The target was small nuclear ribonucleoprotein G, from Boreoeutheria.

Target sequence: MDKKLSLKLNDGRHVQGILQGFDPFMNLVIDECVEMATSGQQNNIGMVVIRGNNIIMLEGLERV

Starting minibinder sequence: DKILRYKIIFSENAEPPDREEVEKELKEEGLSEEEIEEVLRDLGLAAAFKMIDKIKKNPDELSEKKIRILNARLPKGARVTITLED

Predicted complex (target, then binder):
């Protein structure tokens, strides 16, 4: 479950963090969450729950 | 090394998958009753992340048919793309 994800939210925010869990309603628990501001500033948020209806896109990369 | 990239895009009104609608779509893809029962064990994001883990372990698991079957199992209004890049 420890996948590093990038998320684009419906309010325009872009966050990255480690997937800790999810439910059938697509609510995600993200640990080590960092908001990537358009200025290039990174805001550390910590552990958050991101509601599924706020998610527009999720993306991940894995080394194979 | 290769990079496994995956992206899931959601509509504004994504809903949990409907098992009966998924079963119908899988029958249209030509799966047998036994194959459908196996595939229906995981729906939604669980199905997506499990497929990603399978492809990470064995890149040959990535195929157009398997991605179509995966997309049928996602929340309504969601679509996944998976690519393997150098």
């Amino acid at each position: 479950m420890d996948k590093k994800l990038s998320l684009k939210l419906n309010d325009g925010r872009h966050v990255q963090g480690i997937l800790q869990g999810f439910d059938p309603f697509m609510n995600l628990v993200i640990d080590e969450c960092v908001e990537m501001a358009t200025s290039g500033q990174q805001n550390n948020i910590g552990m958050v729950v991101i509601r599924g209806n706020n998610i527009i896109m999720l993306e991940g990369l894995e080394r194979v | 090394d290769k990079i496994l990239r995956y992206k899931i895009i959601f509509s504004e009104n994504a809903e949990p998958p409907d098992r009966e609608e998924v079963e119908k779509e899988l029958k249209e893809e030509g799966l047998s009753e036994e194959e459908i029962e196996e595939v229906l064990r995981d729906l939604g994001l669980a199905a997506a992340f499990k497929m990603i883990d399978k492809i990470k372990k064995n890149p040959d698991e990535l195929s157009e048919k398997k991605i179509r079957i995966l997309n049928a199992r996602l929340p309504k209004g969601a679509r996944v793309t998976i690519t393997l890049e150098d």

All structures and effects on binding described here were predicted by computer, and none was measured.

The paired replacements I3V and I8L were expected to leave binding about as it was. Both lay in the binder's first strand. V3 rested against target L61 as the isoleucine had, and L8 kept both the side-chain contact and the backbone hydrogen bond with target L58. Such conservative aliphatic exchanges apparently preserved what mattered, and the starting sequence remained the working design.

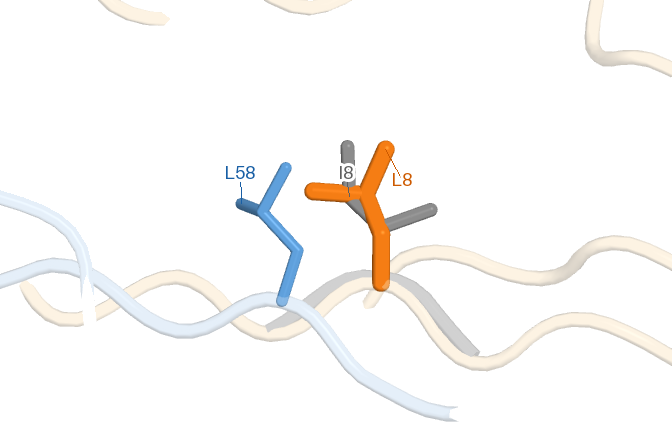
I8L beside target L58, with the old side chain in gray, the new one in orange and the target in blue. The close-ups each come from a single predicted structure, whose polar contacts are dashed; the text counts only contacts that most of the models share.

Introducing R5E and L45E into the binder greatly decreased its predicted affinity. R5, in the first strand, had formed a salt bridge with target E59, and glutamate put a like charge there instead. L45, in the third helix, had lain against target F22 and M26, but E45 reached only M26. Charge repulsion and a carboxylate on a hydrophobic patch were both plausible costs, and this variant could not separate them.

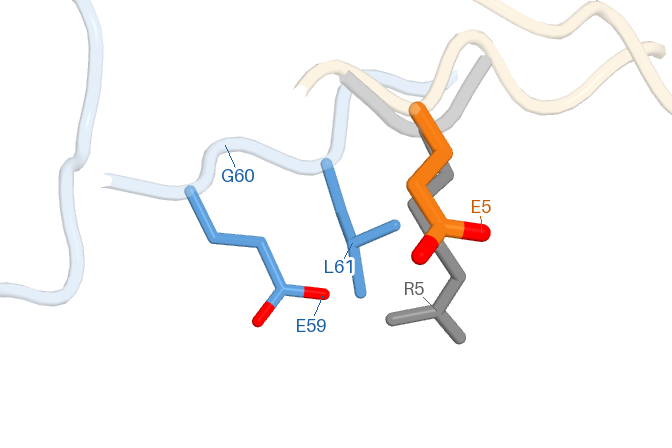
R5E with target E59, G60 and L61.

When introduced alone, L4H was predicted to impair binding severely. L4 had joined the binder's first strand to the target through backbone hydrogen bonding with target E62, while its side chain leaned on the same residue. With histidine, the binder could not be placed reliably on the target. A flat, polar ring may have been a poor substitute for leucine in supporting this stretch of strand pairing.

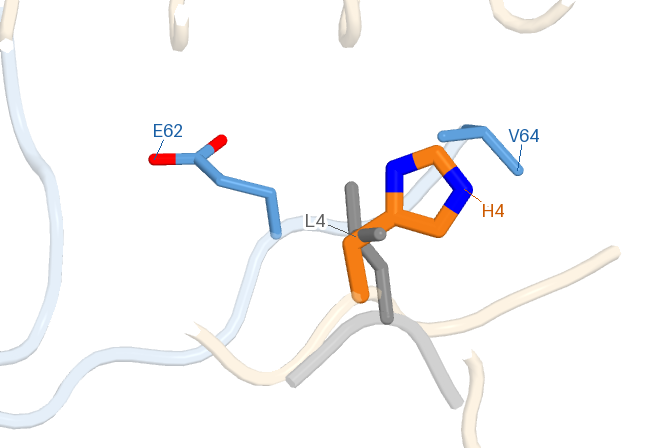
L4H with target E62 and V64.

Judged against the working design, I9V conferred essentially no change in predicted binding. Although it sat in the first strand, I9 only grazed target I56 and M57, and valine did likewise. Neighboring binder F10 picked up a contact with target L58, without evident benefit. Trimming a side chain so peripheral to the interface seemed to matter little, and the isoleucine stayed.

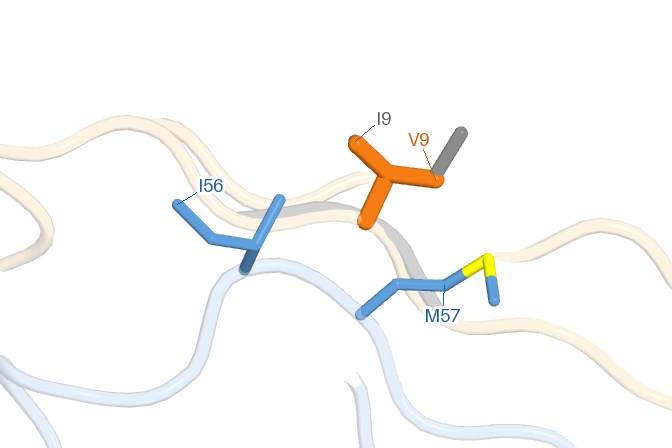
I9V with target I56 and M57.

Within the binder, the K2H replacement did not appreciably alter modelled affinity. K2, at the start of the first strand, hydrogen bonded to target V64 through its backbone. Histidine kept that bond and added side-chain contact with V64. The position probably contributed mainly through its main chain, which both residues could supply, and the replacement was not adopted.

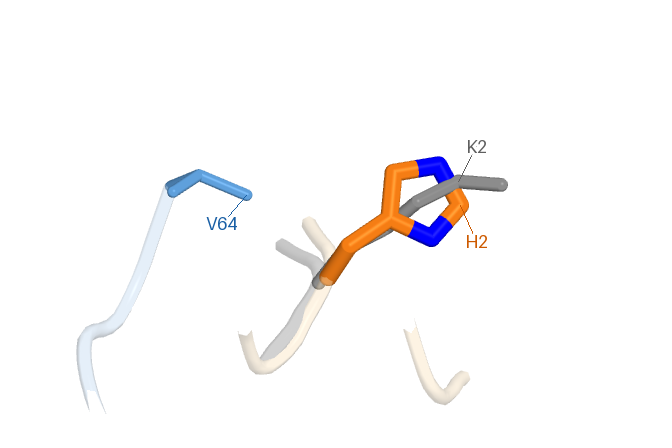
K2H with target V64.

Together, A46E and F49W were expected to improve binding, and this variant became the working design. Both lay in the third helix. E46 touched target F22, as alanine had. W49 retained the phenylalanine's contacts with target K3, L19 and F22 and extended to L58, which binder F10 now also reached. The larger indole ring plausibly covered this mostly hydrophobic surface more fully, although the gain could be credited only to the pair.

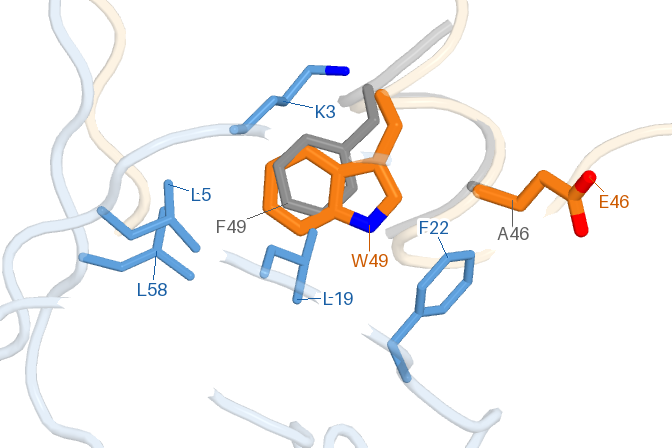
F49W and A46E with target K3, L5, L19, F22 and L58.

Introducing R5A into the new working design sharply decreased its predicted affinity. Alanine gave up the salt bridge with target E59 and only brushed target G60 and L61, where arginine had lain along L61. Elsewhere, binder W49 gained target L5, but binder L4, F10 and L45 each lost contact. No repelling charge had been added, so arginine itself appeared valuable, probably for both its positive tip and its long stem.

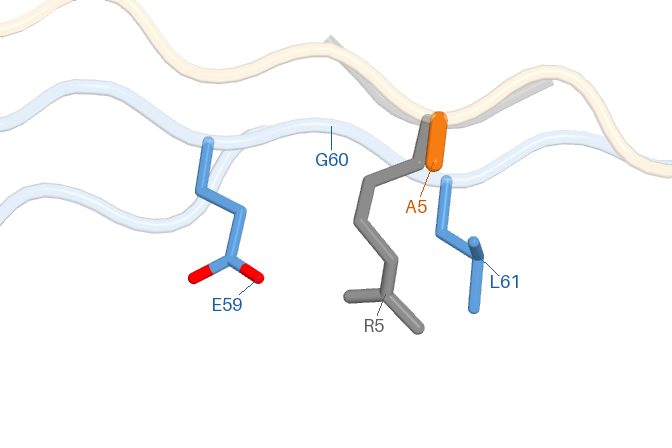
R5A with target E59, G60 and L61.

When introduced into this binder, Y6F impaired predicted binding. In the first strand, phenylalanine preserved the tyrosine's contacts with target L5 and G60, including the backbone bond to G60, and added L58. However, binder L45 lost target F22, and binder K56 no longer rested against target E62. Removing the hydroxyl may have shifted how the binder sat, but the local contacts did not explain the decline.

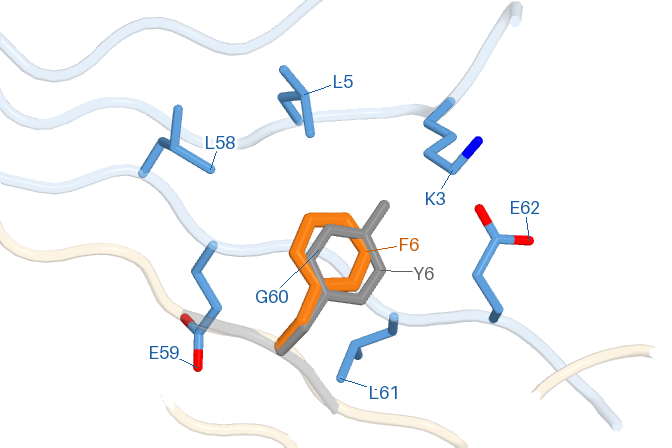
Y6F with target K3, L5, L58, G60 and E62 among the surrounding residues.

Compared with the working design, L4S and P16L conferred greatly diminished binding in the prediction. L4 had been touching target E62 and V64, while P16, in the loop after the first strand, had rested on target P24 and F25. The variant had no dependable bound arrangement. Serine removed most of a hydrophobic side chain and leucine removed a proline's backbone restraint. Either could have hurt, though L4H had already shown position 4 to be sensitive.

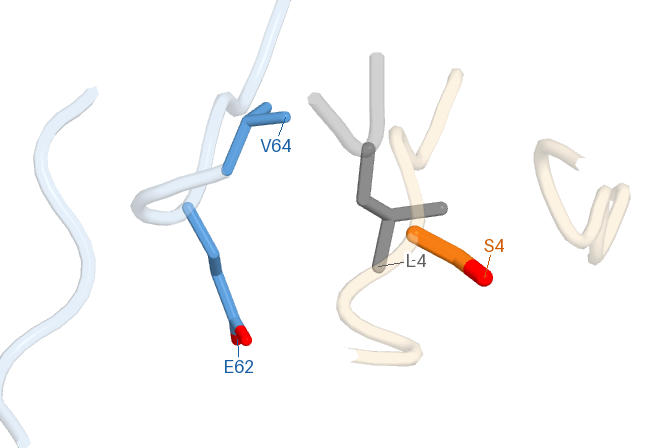
L4S with target E62 and V64.

The combined I9Y and F10I replacements did not noticeably alter the binder's predicted affinity. At this end of the first strand, Y9 made real contact with target M57, which isoleucine had only skimmed. I10 kept target M26 and I55 and the backbone bond to I56, but lost the phenylalanine's side-chain contacts with I56 and L58. A gain may have offset a loss, or both may have been unimportant. Neither was carried forward.

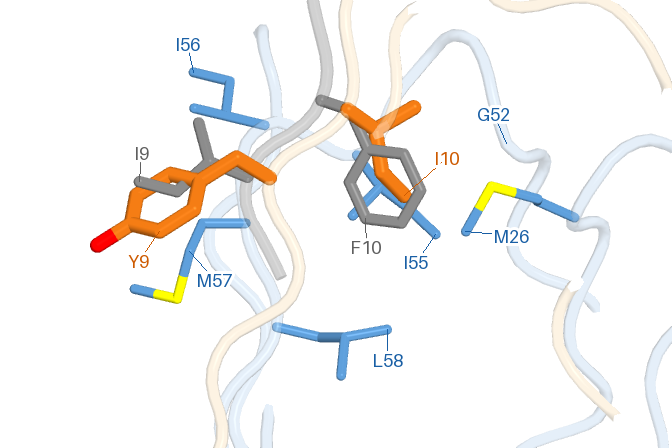
F10I and I9Y with target M26, I55, I56, M57 and L58.

R5L with P16Y was expected to weaken binding. Leucine at position 5 could not form the salt bridge with target E59 and made only glancing contact with target G60 and L61. In the loop, Y16 retained target P24 but lost F25, and binder L45 also slipped off target F22. The blame could not be divided, but the result agreed with the earlier suggestion that position 5 benefited from arginine's charge and reach.

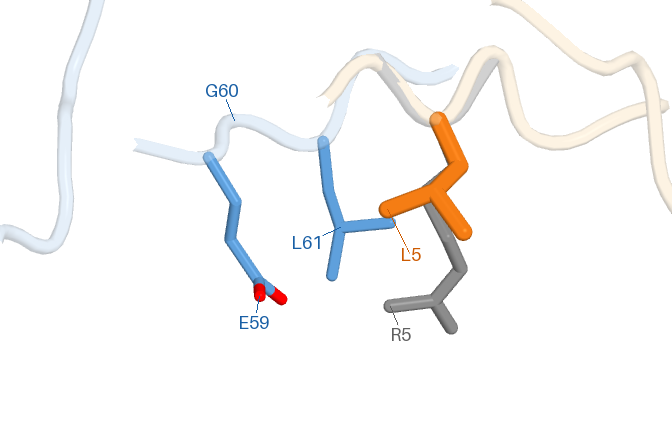
R5L with target E59, G60 and L61.

Introducing K2Y and F10L decreased the modelled affinity for the target. Y2 kept the backbone bond to target V64. L10 kept its own to target I56, but its side chain touched only I55, giving up M26, I56 and L58. Binder Y6 gained a hydrogen bond to target E62, while binder L4, P16 and L45 each lost contact. Since I10 had retained M26 in a variant that held level, losing M26 might have mattered, although both variants carried another replacement.

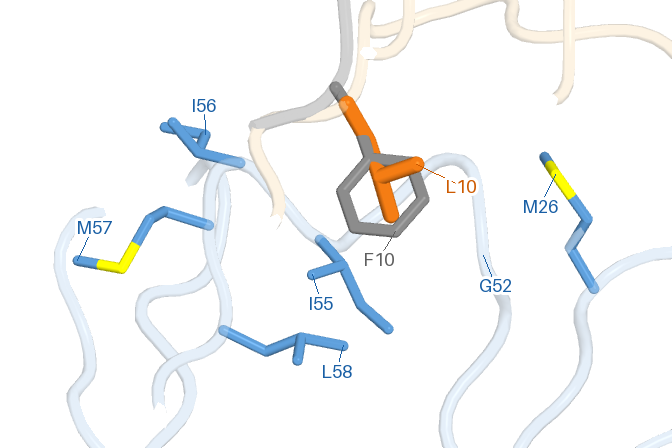
F10L with target M26, I55, I56 and L58 among the nearby residues.

On its own, L45I impaired predicted binding to the target. Isoleucine in the third helix still touched target F22 and M26, and the only contact lost was between binder A14 and target M26. The contacts therefore offered little explanation. Isoleucine branches closer to the backbone and is less favorable in helices than leucine, so it may have fitted less comfortably despite being similarly hydrophobic.

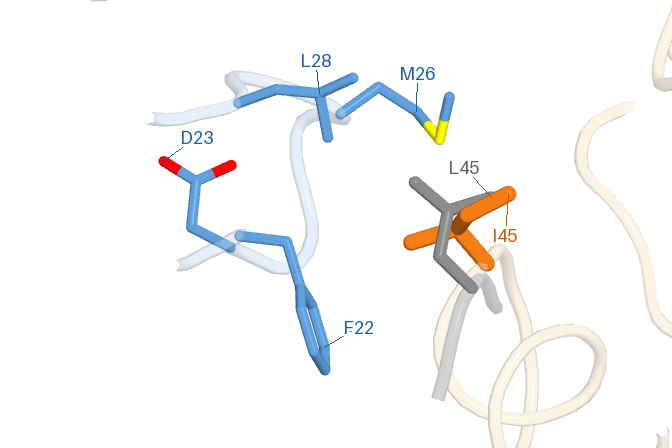
L45I with target F22, D23, M26 and L28.

Judged against the working design, L4M conferred much weaker predicted binding. Methionine maintained backbone pairing with target E62 but lost the leucine's side-chain contacts with E62 and V64. Binder W49 gained target L5, while binder F10, P16 and I52 lost target L58, F25 and K3, respectively. Hydrophobicity alone was evidently insufficient at position 4, and leucine's compact, branched shape probably helped seat the strand.

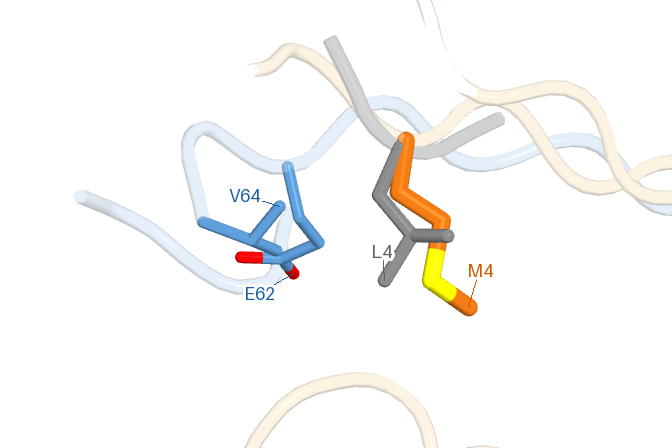
L4M with target E62 and V64.

Within the binder, L4N and E15Q greatly decreased the expected affinity. Asparagine put a polar amide where leucine had met target E62 and V64, and glutamine neutralized a loop residue that had scarcely reached target M26. No trustworthy placement of the binder emerged, so new contacts could not be read. The earlier single replacements at position 4 made L4N the likelier cause, without clearing E15Q.

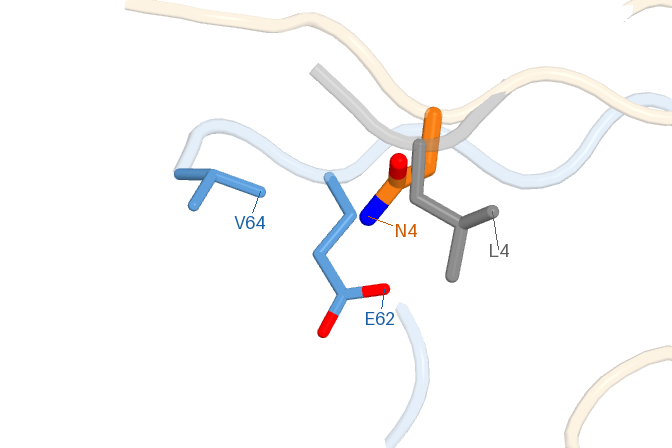
L4N with target E62 and V64.

The combination of L4H and P75W was expected to weaken binding severely. P75, in a later binder loop, had rested against target M26, and tryptophan offered a much larger hydrophobic surface there. As with L4H alone, however, the binder's position on the target was left uncertain. P75W thus did not rescue the histidine variant, and little could be learned about its own effect.

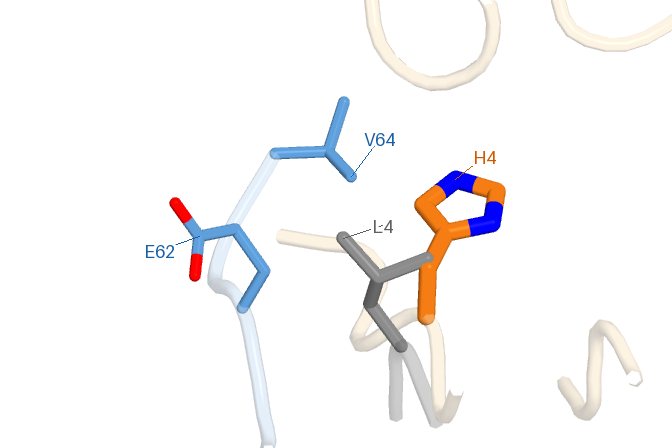
L4H with target E62 and V64.

Introducing E15P into the binder increased its predicted affinity, and it joined A46E and F49W in the working design. E15 had been at the fringe of target M26, and proline made no consistent target contact. The changes appeared nearby: binder N13 formed hydrogen bonds with target N53, including through the backbone, and binder F10 reached target G52, while binder A14 left M26. Proline restricts backbone rotation, so it probably acted indirectly, holding the loop in a shape that presented N13 to the target.

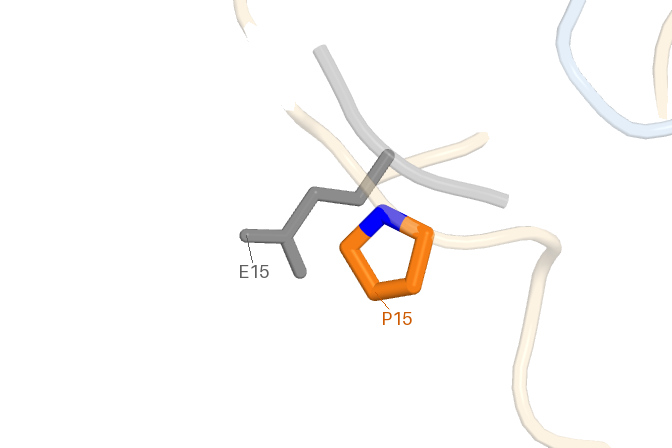
E15P, with no target residue close enough to be drawn.

When introduced together, L45D and P75M greatly impaired predicted binding. Both original residues had touched target M26, and L45 had also covered F22. The variant yielded no reliable complex. Aspartate is short, charged and unfavorable in helices, making it a likely mismatch for this hydrophobic patch, in keeping with the earlier variant containing L45E. Losing the loop proline could also have contributed.

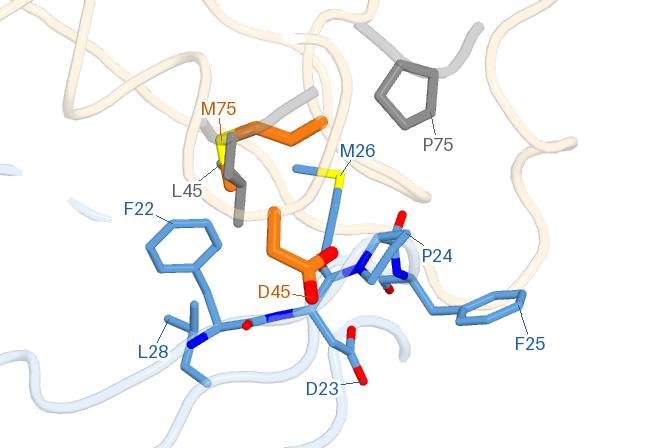
L45D and P75M, with the variant laid onto the earlier design's pose, near target F22, P24, F25, M26 and L28.

Relative to the working design, W49L and D53E conferred greatly diminished binding in the model. In the third helix, L49 kept target F22 and L58 but no longer reached K3 or L19. E53 preserved the aspartate's salt bridge with target K3, but brought its negative charge close to target E62. Contacts also shifted along the first strand, with both gains and losses. Reduced hydrophobic coverage and new repulsion were both reasonable explanations, and neither replacement was kept.

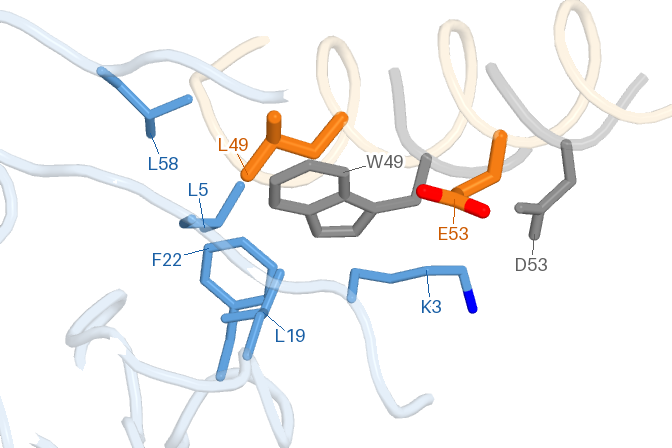
W49L and D53E with target K3, L5, L19, F22 and L58.

The best design overall carried E15P, A46E and F49W. It was predicted to bind better than the starting design, with a confidently modelled interface.

Final sequence: DKILRYKIIFSENAPPPDREEVEKELKEEGLSEEEIEEVLRDLGLEAAWKMIDKIKKNPDELSEKKIRILNARLPKGARVTITLED

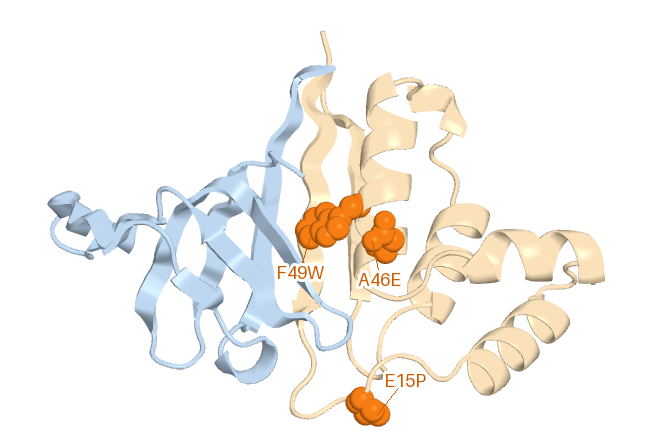
The whole final complex, with the target in pale blue, the binder in pale orange and the side chains that differ from the start as orange spheres.

The predictions favored a binder whose first strand paired with the target's, through backbone bonds from binder positions 2, 4, 6, 8 and 10 to target V64, E62, G60, L58 and I56. Side chains mattered too. Position 4 favored leucine, even over methionine, position 5 favored arginine opposite target E59, and position 6 favored tyrosine over phenylalanine. Position 10 suited a hydrophobic residue that reached target M26, while positions 2, 3, 8 and 9 tolerated conservative or peripheral changes.

On the third helix, the predictions favored leucine at 45 against target F22 and M26, and a large aromatic at 49 spanning target K3, L19, F22 and L58, with tryptophan accompanied by E46 doing best. Binder D53 and K56 supplied complementary charges to target K3 and E62. In the loops, proline was favored at 15, apparently for shaping the backbone, and the best design retained P16 and P75 against the target's P24 to M26 stretch. The changes to avoid, by these predictions, were replacing L4 or R5, putting isoleucine at 45 and, on the less direct evidence of paired replacements, shrinking position 49 or placing acidic side chains on the hydrophobic patch or close to target E59 and E62.